How does a small protein hold on to a surface where an exposed β-strand edge lies among greasy side chains and acidic ones? Backbone groups need hydrogen-bond partners, nonpolar patches favor burial, and charges resist leaving water. This site belongs to an acetyltransferase from the Terrabacteria group, possibly one domain of a larger protein. All structures and effects on binding described here are computer predictions, not laboratory measurements.

Target sequence: MAAVEAECFPAAEAASESDLRARFEVFSEHFWVLEADGQLVAFINGLATDSPVIFDDLYENPQAHTRHGAYQTVFGINTRPAYRGRGYASILIEHLIKQARSQQRSGVILTCKKELIPFYQKLGFELDGVSESTHGGAVWHDMTLHL

Starting minibinder, 94 residues: GRYVYQLFRIRIREGGEESVLDTALRFNVENPGDVVAISRDYPAEYVNTPEARKVEPTTYTLREFLRILEEKKFIKNKDVAETLMETLRKLIAQ

Modelled complex:
Amino acid sequence: MAAVEAECFPAAEAASESDLRARFEVFSEHFWVLEADGQLVAFINGLATDSPVIFDDLYENPQAHTRHGAYQTVFGINTRPAYRGRGYASILIEHLIKQARSQQRSGVILTCKKELIPFYQKLGFELDGVSESTHGGAVWHDMTLHL
Amino acid sequence: GRYVYQLFRIRIREGGEESVLDTALRFNVENPGDVVAISRDYPAEYVNTPEARKVEPTTYTLREFLRILEEKKFIKNKDVAETLMETLRKLIAQ
Repeated sequence: MAAVEAECFPAAEAASESDLRARFEVFSEHFWVLEADGQLVAFINGLATDSPVIFDDLYENPQAHTRHGAYQTVFGINTRPAYRGRGYASILIEHLIKQARSQQRSGVILTCKKELIPFYQKLGFELDGVSESTHGGAVWHDMTLHL
Repeated sequence: GRYVYQLFRIRIREGGEESVLDTALRFNVENPGDVVAISRDYPAEYVNTPEARKVEPTTYTLREFLRILEEKKFIKNKDVAETLMETLRKLIAQ
């Protein structure tokens, strides 16, 4: 249970260095980095949008970022291999949720692989259905946390 | 302790010239009211939390911030700074 690293969706499996760089250039304030015991161990990122549904263009087009958008997305959580299984992904996603609430957003949206649905449901996310996204050739499941 | 850093890359355009400022907010995981701004070029209007708006900024670029963290041992020194710099080089900078 605590060993499950939350891969919320395709970006963890398909995001290139150039994709992440392009994102940081546009919405750096939606990058959160975790330090534990003096080590930078993980980070999370995702743009804000008025779309209640994630679609492939959001991953590919950082300019879709809408600073005051109703929804905070989660594109990916990356944990350094040596630090996986310690609950660090949970710390980051819970921080992102807290930030979205303090920013008065309507919700947090993500898409994830089937095996991660229970993890996000425990955090209060509701399953919306199979995603239209075919990123990475996998089946993705859209989830929403209403704030 | 454990800390979450929110990263900011702020672009300011004046007279047709663009300036880029890198900064961060540090949130204490174990003490949520403990928020520190890590940059002198941190304009308050870009901060989205009431707690962060009350913090006096320490102004540094992201590179200067990482170097200061190493020199001042705010994060356990060069392994942390090198890891973040490597990650950023692979992701966004250099």

The binder's first strand pairs with the target's strand from Phe31 to Glu35. Each round mutates the best design so far, the baseline, and is compared with it.

What does Y3R, in the binder's first strand, do?

Result: It ranks far worse. Binder Tyr3 pairs its backbone with target Glu35 and rests against that residue. Arginine might seem a natural partner for glutamate, yet no reliable pose emerges, so the contacts cannot tell us why.

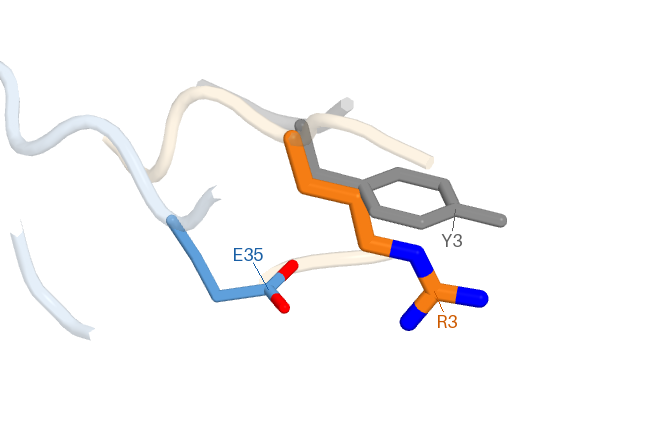
Y3R near target Glu35, with the old side chain gray, the new one orange and target residues blue. The close-ups each come from a single predicted structure, whose polar contacts are dashed; a bond that most other predictions lack is treated as absent in the text.

How does L7P, further along that strand, fare?

Result: The ranking falls steeply, with no dependable pose. Binder Leu7 packs against target Phe24 and Val33 and makes backbone hydrogen bonds with Glu29 and Phe31. Proline lacks an amide hydrogen and restricts the backbone, which probably disrupts this pairing.

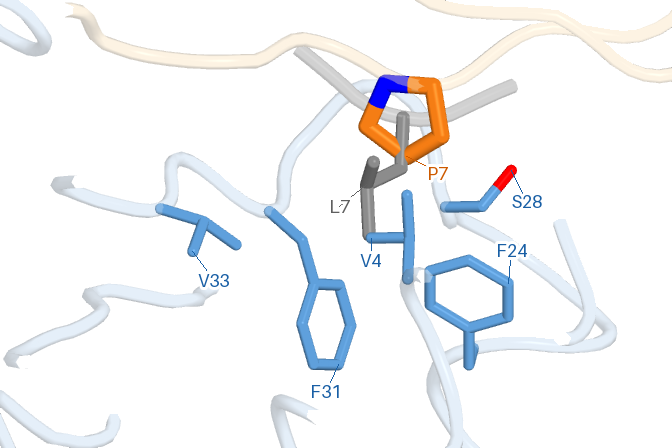
L7P with target Phe24, Ser28, Phe31 and Val33.

What happens when Q6N shortens a side chain by one carbon?

Result: This ranks far worse, and the binder's placement becomes uncertain. Its Gln6 hydrogen-bonds to the backbone of target Glu29 and lies against Glu29 and Trp32. Asparagine keeps the amide but may lack the reach.

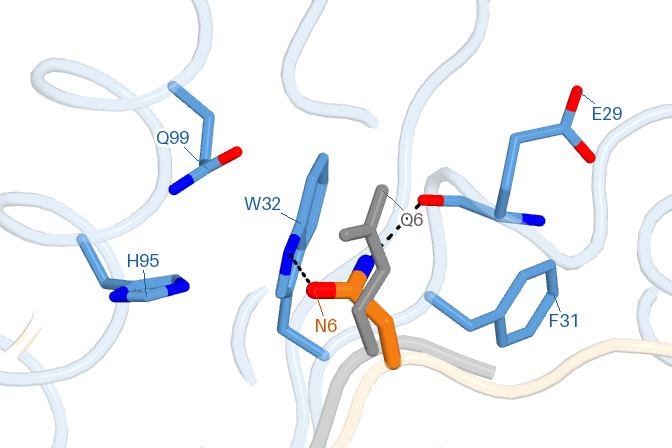
Q6N with target Glu29, Phe31 and Trp32.

And Y5R, in the middle of the strand?

Result: The design ranks far below the baseline. Binder Tyr5 pairs with the backbone of target Val33, while touching and hydrogen-bonding to Glu35. Arginine yields no trustworthy pose; perhaps a charge is poorly accommodated so near the nonpolar Val33.

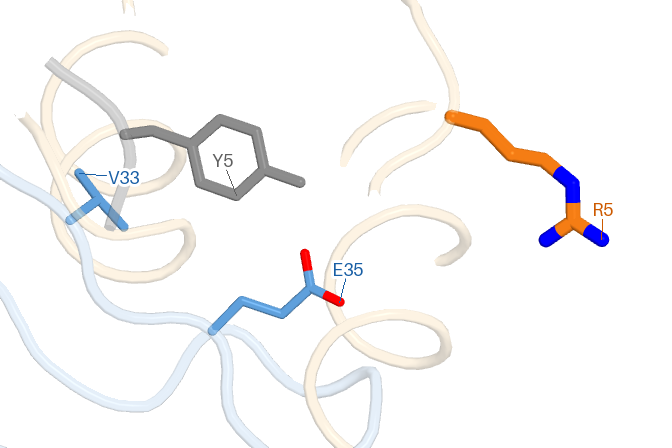
Y5R laid onto the earlier design's pose, with target Val33 and Glu35.

What about R2I, near the binder's amino terminus?

Result: It ranks far better and becomes the baseline. Arg2 lies against target Ala36 and Ile91, whereas Ile2 packs on Leu34. The pose shifts, bringing binder Val4 against target Leu92 and binder Asp79 against Arg67, while binder Asn77 gains a hydrogen bond to the Glu25 backbone. A nonpolar, strand-favoring residue plausibly suits this greasy patch better than a charge, though the new pose may share the credit.

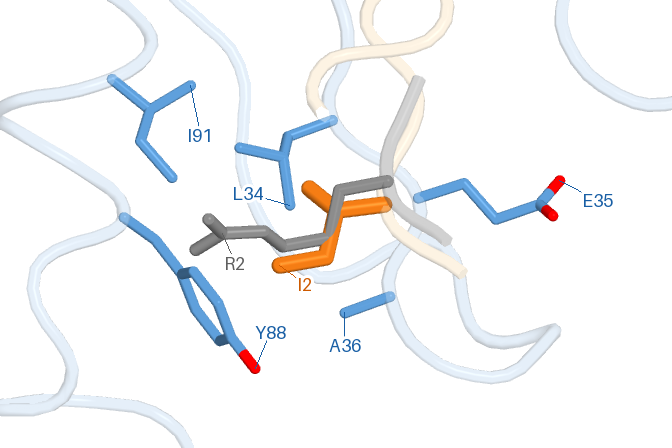
R2I with target Leu34, Ala36, Tyr88 and Ile91.

Does N77D, in a binder loop, matter?

Result: The ranking is essentially unchanged, and the baseline stays. Asn77's hydrogen bond to the target Glu25 backbone disappears, and Asp77 only grazes that residue. The bond appears dispensable.

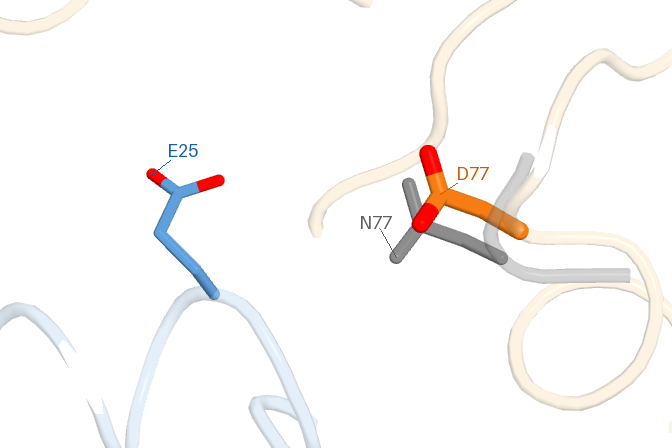
N77D beside target Glu25.

What comes of M85K, in the binder's third helix?

Result: This one ranks better and joins R2I in the baseline. Neither methionine nor lysine makes lasting contact with the target. Elsewhere, binder Asn48 comes to rest on target Arg21, while the Asn77 hydrogen bond and a salt bridge from binder Glu82 to target Arg67 are lost. These contacts do not explain the gain, which may be indirect.

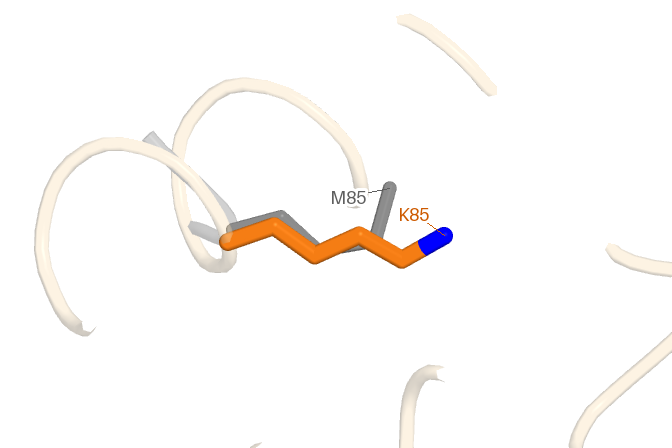
M85K, with no target residue close enough to be drawn.

Back on the first strand, how does Y5M compare?

Result: It ranks about level and is not kept. Met5 retains the backbone bond to target Val33 and packs on that residue, giving up tyrosine's contacts with Glu35. Binder Arg26 gains a salt bridge to Glu35, while binder Thr83 leaves target Glu29. Tyrosine's ring and hydroxyl seem replaceable when another sizeable, uncharged side chain takes over.

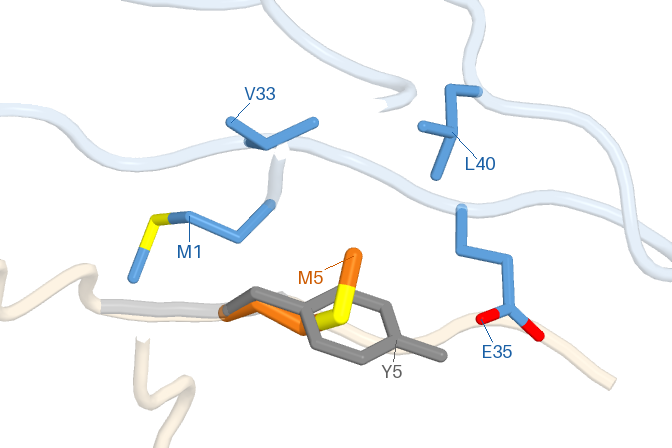
Y5M with target Met1, Val33, Glu35 and Leu40.

What is the effect of R11H?

Result: The ranking barely moves, so Arg11 stays. Its salt bridge with target Glu25 becomes a hydrogen bond from histidine, and binder Arg53 ends up near the like-charged target Arg21. A polar partner may be enough for Glu25 at this position.

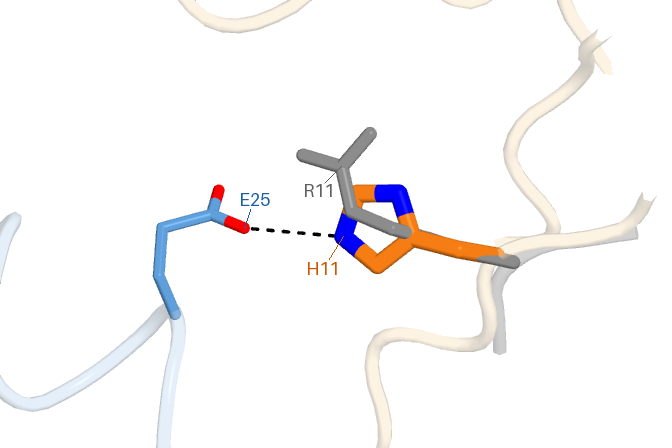
R11H beside target Glu25.

What if L7F puts a ring at position 7?

Result: It ranks worse. In the baseline, Leu7 nestles among target Met1, Phe24, Phe31 and Val33. Phe7 touches all of these and Ser28, but trades the backbone bond with Phe31 for one to Ser28. Binder Gly1 also loses its backbone bond with target Asp37. The bulkier ring may nudge the strand out of alignment.

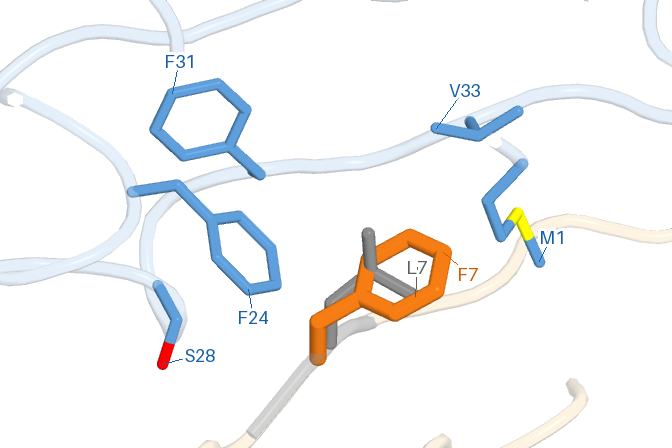
L7F with target Met1, Phe24, Ser28, Phe31 and Val33.

And the smaller side chain of L7V?

Result: The design ranks far worse. Val7 preserves the backbone bonds with target Glu29 and Phe31 and adds one to Ser28, but of leucine's packing partners it reaches only Phe24. The pocket is probably underfilled. Taken with proline and phenylalanine, this suggests that the position needs both intact pairing and leucine's fit.

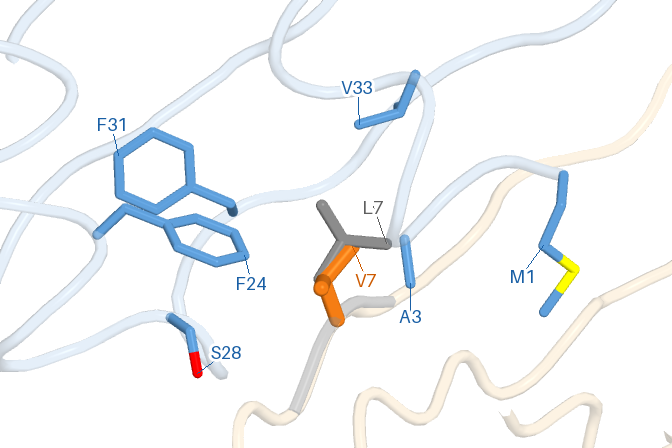
L7V with target Met1, Phe24, Phe31 and Val33.

Where does Y3M land?

Result: It ranks alongside the baseline, which stands. Met3 keeps the backbone bond with target Glu35 but loses tyrosine's packing there. That packing seems optional, so arginine's earlier result may reflect its charge more than the missing ring, although it was tested on the starting design.

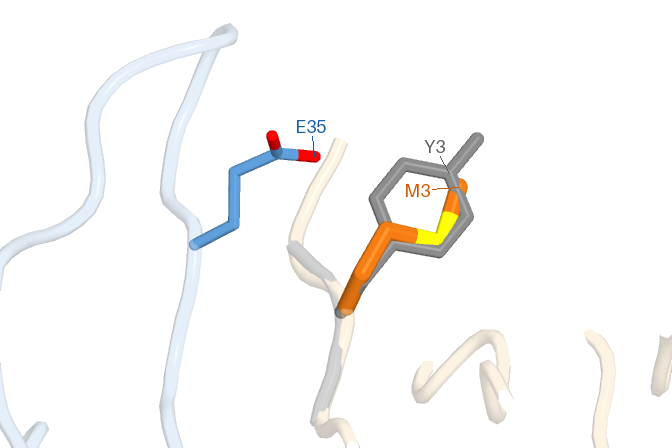
Y3M beside target Glu35.

What does Y5D bring?

Result: A far worse ranking, and no credible pose. Aspartate replaces the tyrosine that meets target Val33 and Glu35 with a short, negative side chain that Glu35 could repel. Since arginine also ranks poorly and methionine holds level, position 5 appears to favor uncharged bulk.

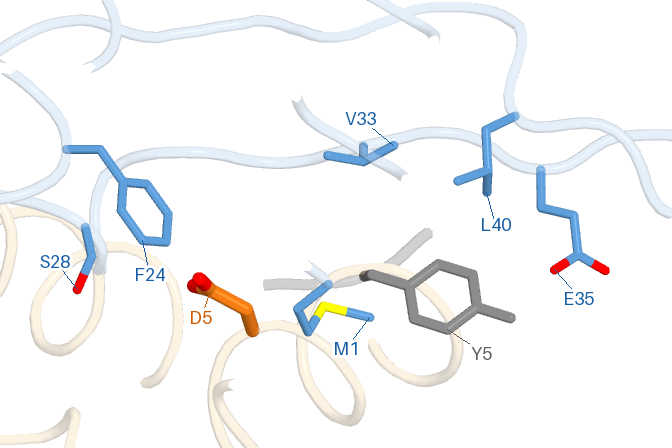
Y5D laid onto the earlier design's pose, with target Met1, Val33, Glu35 and Leu40.

How does R53Y, in the binder's first helix, turn out?

Result: It makes no appreciable difference to the ranking and is set aside. Arg53 lies against target Ala2 and Ala6; Tyr53 meets Glu5 and Ala6, with binder Arg40 taking over at Ala2. This stretch of target helix seems to accept either side chain.

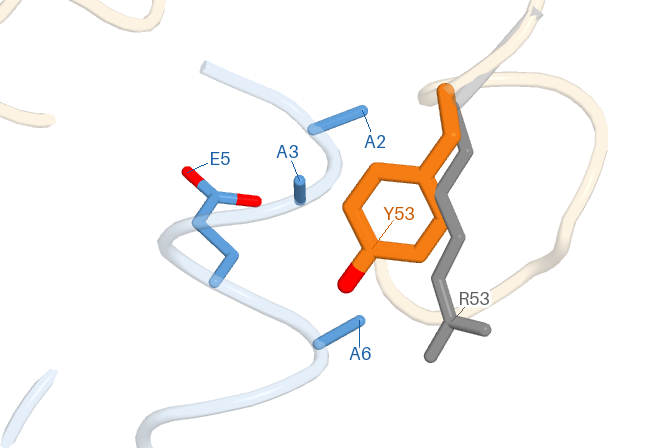
R53Y with target Ala2, Ala3, Glu5 and Ala6.

Does F27W, on the binder's second strand, change anything?

Result: The two designs rank about equally, and Phe27 remains. Both rings pack against target His95, so the larger one apparently adds little.

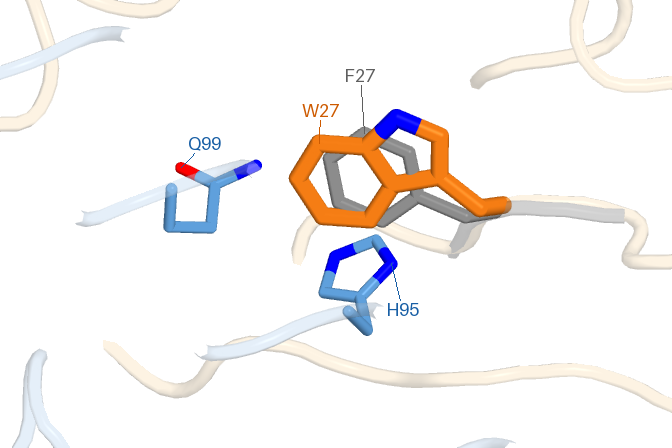
F27W with target His95 and Gln99.

The best design overall is R2I/M85K, which ranks far better than the start and has a confidently predicted interface.

Final sequence: GIYVYQLFRIRIREGGEESVLDTALRFNVENPGDVVAISRDYPAEYVNTPEARKVEPTTYTLREFLRILEEKKFIKNKDVAETLKETLRKLIAQ

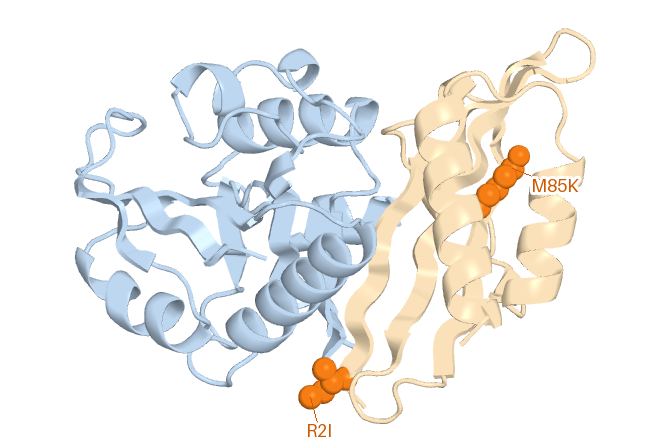
The final complex, with the target pale blue, the binder pale orange and the side chains that differ from the start as orange spheres.

So what does this target want? The predictions favor a binder strand whose backbone pairs, through positions 1, 3, 5 and 7, with target Asp37, Glu35, Val33, Phe31 and Glu29. Along it, they favor a nonpolar isoleucine at 2 against target Leu34, glutamine's reach at 6, and leucine at 7 in the pocket of Met1, Phe24, Phe31 and Val33. Positions 3 and 5 accept tyrosine or methionine. Binder Val4, against target Trp32, Leu92 and His95, and binder Arg9, salt-bridged to target Glu25, also carry the modelled interface but are untested.

Binder positions 11, 27, 53 and 77 tolerate the substitutions tried, and lysine is favored at 85 for reasons the contacts leave open. The predictions argue against arginine at 2 or 3, either charge at 5, asparagine at 6, and proline, valine or phenylalanine at 7. A nearby target glutamate is not, by itself, a reason to add a positive charge.